The target was a DJ-1/PfpI family protein from Bacillota, possibly a single domain of a longer chain. The site consisted largely of loops, bordered by short stretches of helix and strand.

Target sequence: MRKVLIFIADGTEEVEVITVVDYLRRAEIQVDLVSVMDKKEVIGAHDIKIIADKLISEVEGENYDAVYSPGGLPGAYHIRDNKKAISIIQEMAKEEKIVSALCAAPIVLDEAGLLESKNFTCYPGFEGNIKTGNHKTDITVKDGKVITGRGPAIAASLAFELIEELLGIDKRKEIENDTLFTMLMAEK

Starting binder, a 66-residue minibinder: QKFSEIEFIQFIRWFKRAIRRAERSGDPEQKEKLKEYAREFLDAFRRNFGGDDVPELVRLAEAVLN

Predicted structure:
């Protein structure tokens, strides 16, 4: 069974956490919400309380197939400044596992040194805070095992990219239909 | 690389919301850390902003943060 690590922090974007964990779990992917704070209860950027499954001190990257950093300010900065979070991301990348970030959180991948010569995207305008990489304006960008996306409304698309990479296109289509995402896109 | 004023103001408002939460909880260390993150954001903005109005945008940001 596939397992994903999702970092959370005070000031994390709630939609980017909850949408992704909900959709991954619909696909029968195991997900741990891992707090980089010294507490399991975090308060998101819009004052929603989220209780993590684990503290970062309780996890190791070898137990996961993918890692995802949601955005939010200051949440993305808390993740970036956590040395163990960066170490886990770096170790997983060396093992050719999926590393991902949304919105402001590509600064986490930048800190880990994983955007050098990589295409990426981020929240519009936030590219000025990213030191390396080739910024693109696509809603999601996949370059090898690095997957990035632009923001809260794009969280569903990021989840589908993760599902496709972990379980394949047929599972992705199943979840897109189950969540009515296909119907939503047709209505536009 | 254009950086719209609307997006800039939205980012600054997110920092101000977090700082106000730290003030209400009586956490001066978290408050100072959040201000440091906001200053880091402003510095990166100045490096990447291509317009002539950087001092005006900085003044607006400081008003929102205070």
């Amino acid at each position: 069974m596939r397992k994903v690590l999702i970092f959370i922090a005070d000031g994390t974007e709630e939609v980017e956490v909850i949408t992704v964990v909900d959709y991954l779990r619909r696909a029968e992917i195991q997900v741990d919400l891992v707090s980089v704070m010294d507490k399991k209860e975090v308060i998101g950027a819009h004052d929603i309380k989220i209780i993590a499954d684990k503290l970062i001190s309780e996890v190791e990257g070898e137990n996961y197939d993918a890692v995802y950093s949601p955005g939010g300010l200051p949440g993305a900065y808390h993740i970036r400044d956590n040395k163990k979070a960066i170490s886990i991301i770096q170790e997983m990348a060396k093992e050719e596992k999926i590393v991902s970030a949304l919105c402001a959180a590509p600064i986490v991948l930048d800190e880990a040194g994983l955007l050098e010569s990589k295409n990426f995207t981020c929240y519009p305008g936030f590219e000025g805070n990213i030191k390396t990489g080739n910024h693109k304006t696509d809603i999601t960008v996949k370059d090898g095992k690095v997957i990035t996306g632009r923001g809260p409304a794009i969280a569903a698309s990021l989840a589908f990219e993760l599902i496709e990479e972990l379980l394949g296109i047929d599972k992705r289509k199943e979840i897109e239909n189950d969540t009515l995402f296909t119907m939503l896109m047709a209505e536009k | 690389q254009k950086f719209s004023e609307i997006e800039f103001i939205q980012f600054i408002r997110w920092f101000k919301r977090a700082i106000r939460r730290a003030e209400r909880s009586g956490d001066p260390e978290q408050k100072e850390k959040l201000k440091e993150y906001a200053r880091e954001f402003l510095d990166a903005f100045r490096r990447n902003f291509g317009g002539d109005d950087v001092p005006e945008l900085v003044r607006l940001a400081e008003a929102v943060l205070n």

All structures and changes in binding were computed and scored, with nothing measured experimentally. Substituted residues belong to the binder, and the partners they touch belong to the target.

Round 1 changed Glu40 to Arg, Phe41 to His and Asn48 to His in helix 2. Their original contacts were unknown, since the starting binder could not be placed reliably. The variant was predicted to bind worse, also lacked a dependable pose, and was dropped.

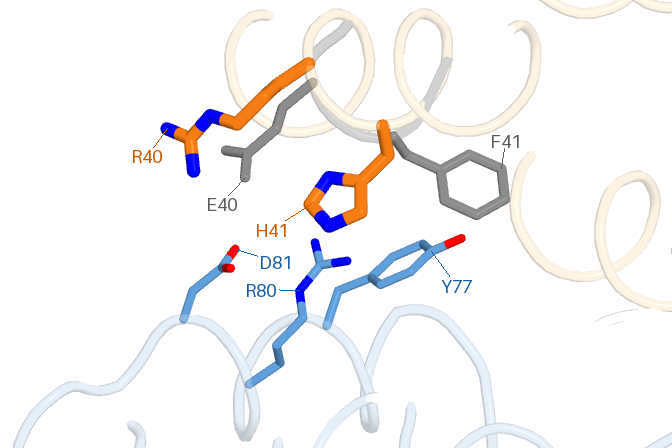
Phe41 to His and Glu40 to Arg near target Tyr77, Arg80 and Asp81, with the earlier binder overlaid on the new pose (old side chains gray, new orange, target residues blue). Only one of the repeated predictions is pictured each time, with dashes for its possible hydrogen bonds; the text goes by what most predictions agree on, which may be fewer bonds.

Round 2 changed Tyr37 to Phe in helix 2, again with no known contacts. Removing the hydroxyl was computed to be unfavorable. Placement stayed uncertain, offering no explanation, and the start remained the working design.

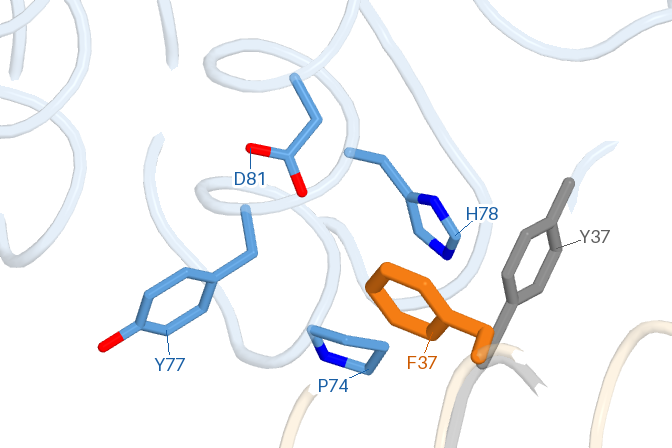
Tyr37 to Phe near target Pro74, Tyr77, His78 and Asp81, with the earlier binder overlaid.

Round 3 changed Glu7 to Leu and Ile19 to Leu in helix 1 of the still unplaced binder. Predicted affinity increased greatly, and both were kept. Leu7 lay against target Tyr123, Gly125 and Phe126, while Leu19 had no consistent partner. This aromatic patch plausibly suited a nonpolar side chain better than a carboxylate, although neither substitution was tested alone.

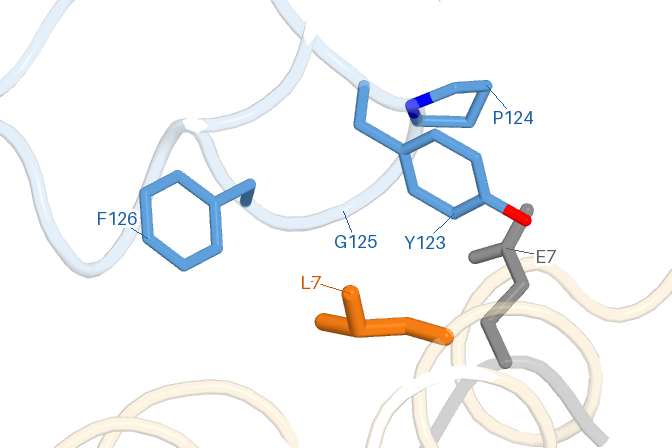
Glu7 to Leu beside target Tyr123, Pro124, Gly125 and Phe126.

Round 4 changed Phe11 to Leu in helix 1, and Leu34 to Thr and Ala44 to Gly in helix 2. Phe11 had no regular contact, Leu34 touched target Pro74, and Ala44 touched Asn129. The combination was predicted to bind better and became the working design. Leu11 reached Tyr123, Thr34 lost its contact, and Gly44 only grazed Gly128 and Asn129. Binder Trp14 gained Tyr123, and binder Arg21 hydrogen-bonded to the Ala45 backbone. The smaller side chains together may have let the helices settle more closely.

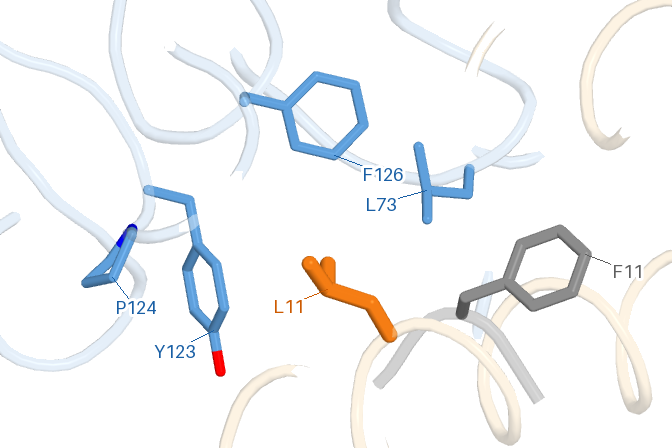
Phe11 to Leu among target Leu73, Tyr123, Pro124 and Phe126.

Round 5 changed Leu7 to Gln and Phe41 to Val. Leu7 had rested on target Tyr123 and Pro124, and Phe41 on Phe126, with a backbone hydrogen bond to Asn129. The pair was predicted to destabilize the complex and was discarded. Val41 kept those contacts and added Tyr77, but Gln7 only brushed its partners and binder Leu11 left Tyr123. Weaker nonpolar cover of Tyr123 was a possible cause.

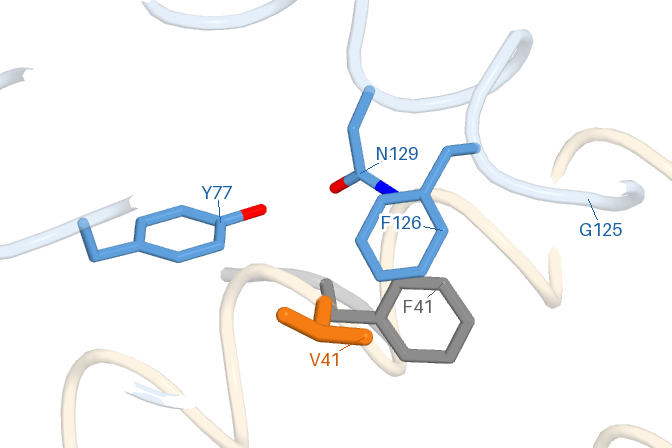
Phe41 to Val beside target Tyr77, Gly125, Phe126 and Asn129.

Round 6 changed Leu11 to Glu, Arg21 to Lys and Lys33 to Phe. Leu11 had touched target Tyr123, and Lys33 had skimmed Asp81. Arg21 had contacted Ile43 and Ala45, bonded to the Ala45 backbone and formed a salt bridge with Asp47. The variant was far inferior by the score and was rejected. No reliable pose remained, perhaps because a charge entered a nonpolar contact and lysine could not match arginine's hydrogen bonding.

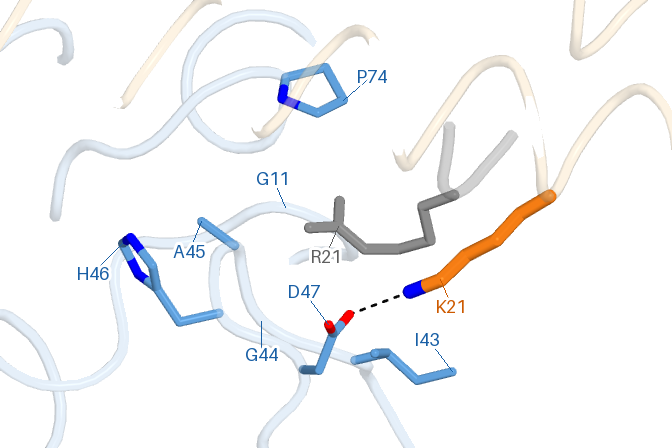
Arg21 to Lys near target Ile43, Gly44, Ala45, His46 and Asp47.

Round 7 changed Lys33 to Arg, Phe41 to Gln and Phe49 to Trp. Lys33 had lightly touched target Asp81, Phe41 had engaged Phe126 and Asn129, and Phe49, in a binder loop, had covered Gly125 and Glu127. Predicted affinity decreased sharply, and none was kept. The binder shifted, leaving Arg33 without a steady partner, Gln41 on Tyr77 and Trp49 just reaching Asn129. The two phenylalanines may have helped seat the binder.

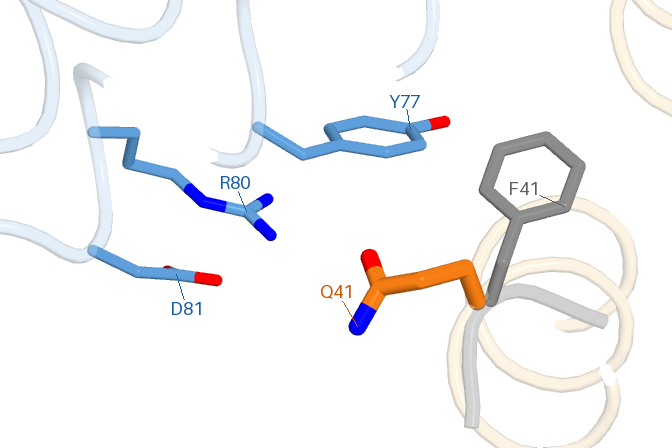
Phe41 to Gln near target Tyr77, Arg80 and Asp81, with the earlier binder overlaid.

Round 8 changed Leu11 to His, Arg21 to Glu and Asn48 to Lys. The old residues had met target Tyr123, the Ile43 to Asp47 segment and Gly128, respectively. The set was computed to be strongly unfavorable and was dropped. His11 retained Tyr123 and added Phe126 and a hydrogen bond to the Pro124 backbone, while Lys48 retained Gly128. Glu21 put a negative charge beside Asp47, making repulsion in place of a salt bridge the likeliest cause.

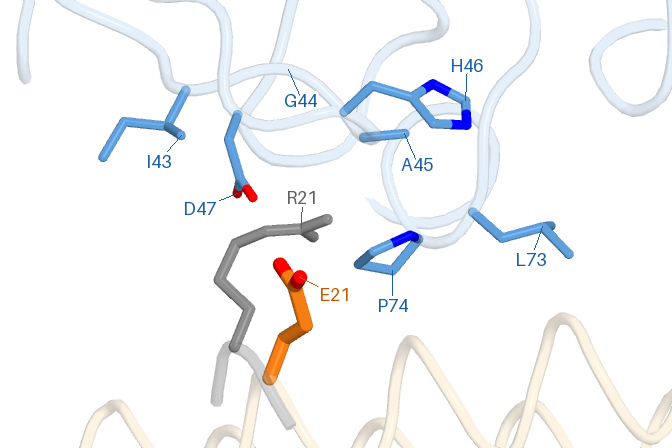
Arg21 to Glu near target Ile43, Gly44, Ala45, His46 and Asp47.

Round 9 changed Gln10 to Glu in helix 1, where the glutamine had grazed target Tyr123. This was predicted to stabilize the complex and entered the working design. Glu10 made the same marginal contact, so the contacts did not explain the gain.

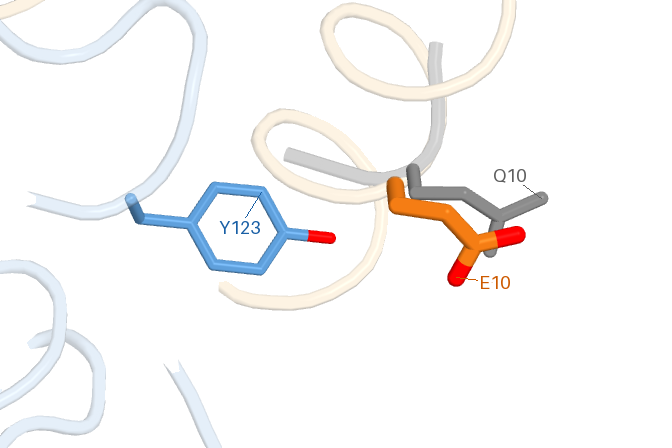
Gln10 to Glu beside target Tyr123.

Round 10 changed Phe15 to Leu, Gln30 to Arg and Arg59 to Ala, one in each helix. Only Phe15 had regular partners, target Leu73 and Tyr77. The variant was predicted to bind much worse and was set aside. None of the new residues held a contact, suggesting that leucine could not span the gap the ring had filled.

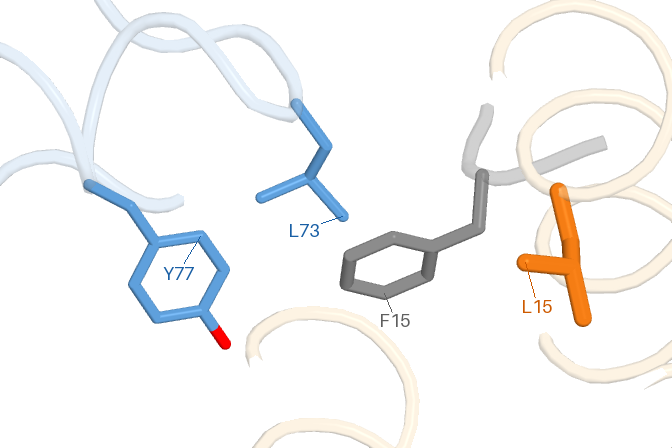
Phe15 to Leu beside target Leu73 and Tyr77.

Round 11 paired Phe15 to Leu with Asn48 to Ala, replacing residues that touched target Leu73 and Tyr77, and Gly128, respectively. A large decrease in predicted affinity followed, and the working design stood. Ala48 touched Gly125 instead, and Leu15 again lost both partners. The recurrence pointed to the missing ring, without isolating it.

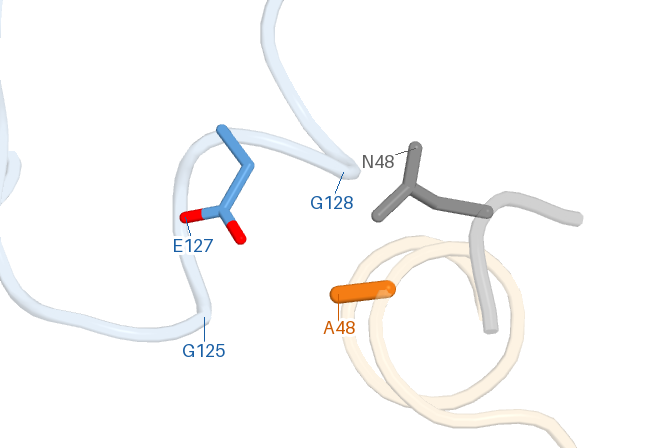
Asn48 to Ala beside target Gly125, Glu127 and Gly128.

Round 12 changed only Gly44 to Phe, where the glycine had skimmed target Gly128 and Asn129. The substitution was predicted to destabilize the complex severely and was rejected. Phe44 contacted Gly125, Phe126 and Asn129, but the binder moved, pulling its Leu7 off Pro124 and its Leu11 off Tyr123 and Gly125. The original pose probably had no room for the ring.

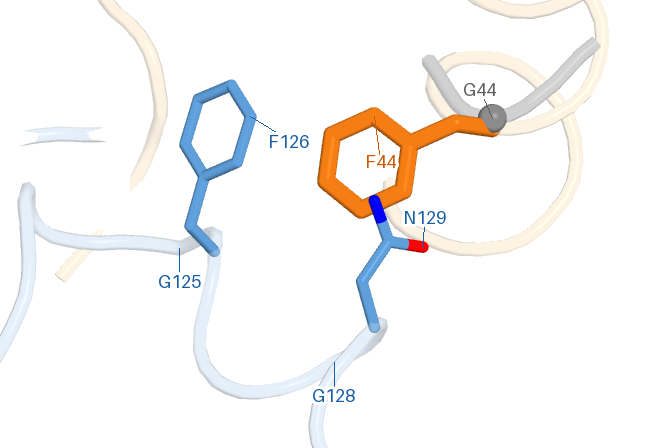
Gly44 to Phe near target Gly125, Phe126, Gly128 and Asn129, with the earlier binder overlaid.

Round 13 changed Phe15 to Met and Glu40 to Asp. Phe15 had lain on target Leu73 and Tyr77, and Glu40 had touched Tyr77 and formed a salt bridge with Arg80. By the score the pair was far inferior, and it was discarded. Asp40 preserved both interactions, whereas Met15 scarcely reached Leu73, again suggesting a need for the aromatic ring.

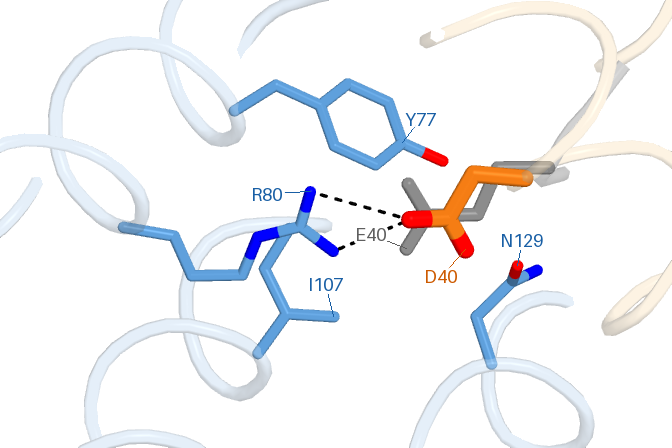
Glu40 to Asp near target Tyr77, Arg80, Ile107 and Asn129.

Round 14 changed Leu7 to Lys, Arg17 to Lys and Arg24 to Glu, all in helix 1. Leu7 had touched target Tyr123 and Pro124, Arg17 had rested on His46, and Arg24 had paired with Asp47. The variant was predicted to bind far worse and was dropped. Lys7 kept only Pro124, Lys17 made glancing contacts, and Glu24 lost the salt bridge. Poorer packing and charge pairing could both have contributed.

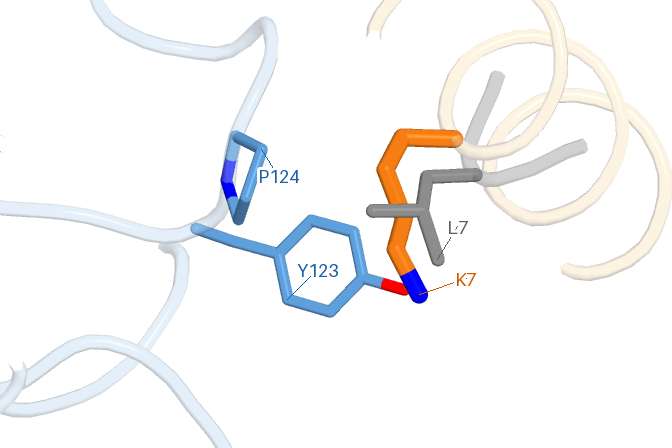
Leu7 to Lys beside target Tyr123 and Pro124.

Round 15 changed Ser4 to Leu, Trp14 to Gln and Lys33 to Thr. Ser4, in a loop, had no regular partner, Trp14 had touched target Glu13, Leu73, Cys103 and Tyr123, and Lys33 had grazed Asp81. Predicted affinity was essentially unchanged, and the working design was retained. Leu4 reached Pro124, and Thr33 brushed His78. Gln14 contacted Ala45, His46 and Leu73 and hydrogen-bonded to the Leu73 backbone. These new contacts may have offset the loss of the indole.

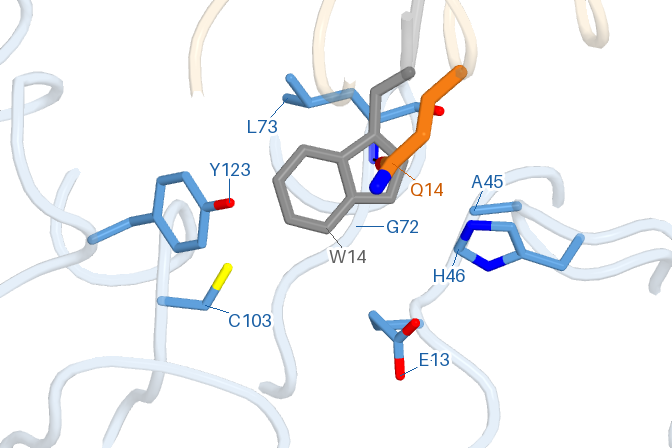
Trp14 to Gln among target Glu13, Ala45, His46, Gly72, Leu73, Cys103 and Tyr123.

The best design overall came from round 9 and carried Leu7, Glu10, Leu11, Leu19, Thr34 and Gly44 as substitutions. It was predicted to bind far better than the start, with a confidently modelled interface.

Final binder: QKFSEILFIELIRWFKRALRRAERSGDPEQKEKTKEYAREFLDGFRRNFGGDDVPELVRLAEAVLN

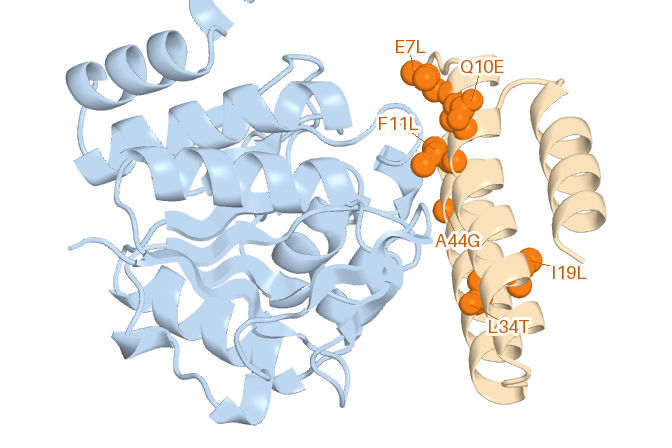
The final complex, with the target pale blue, the binder pale orange and side chains differing from the start as orange spheres.

The predictions favored a nonpolar face on binder helix 1, with leucines at 7 and 11 against target Tyr123 and phenylalanine at 15 across Leu73 and Tyr77. Binder Trp14 made broad contacts but was replaceable in one combination, and glutamate was preferred to glutamine at 10. Further along, the favored design set Arg17 on target His46, and Arg21 and Arg24 against Asp47.

In and just beyond binder helix 2, Tyr37 hydrogen-bonded to target Asp81, Glu40 paired with Arg80, Phe41 covered Phe126, and Phe49 lay on Gly125 and Glu127. Bulk at binder position 44 was disfavored on its own. Evidence from combined substitutions also argued against polar or charged residues at 7 and 11, aliphatic replacements at 15, and acidic residues facing target Asp47.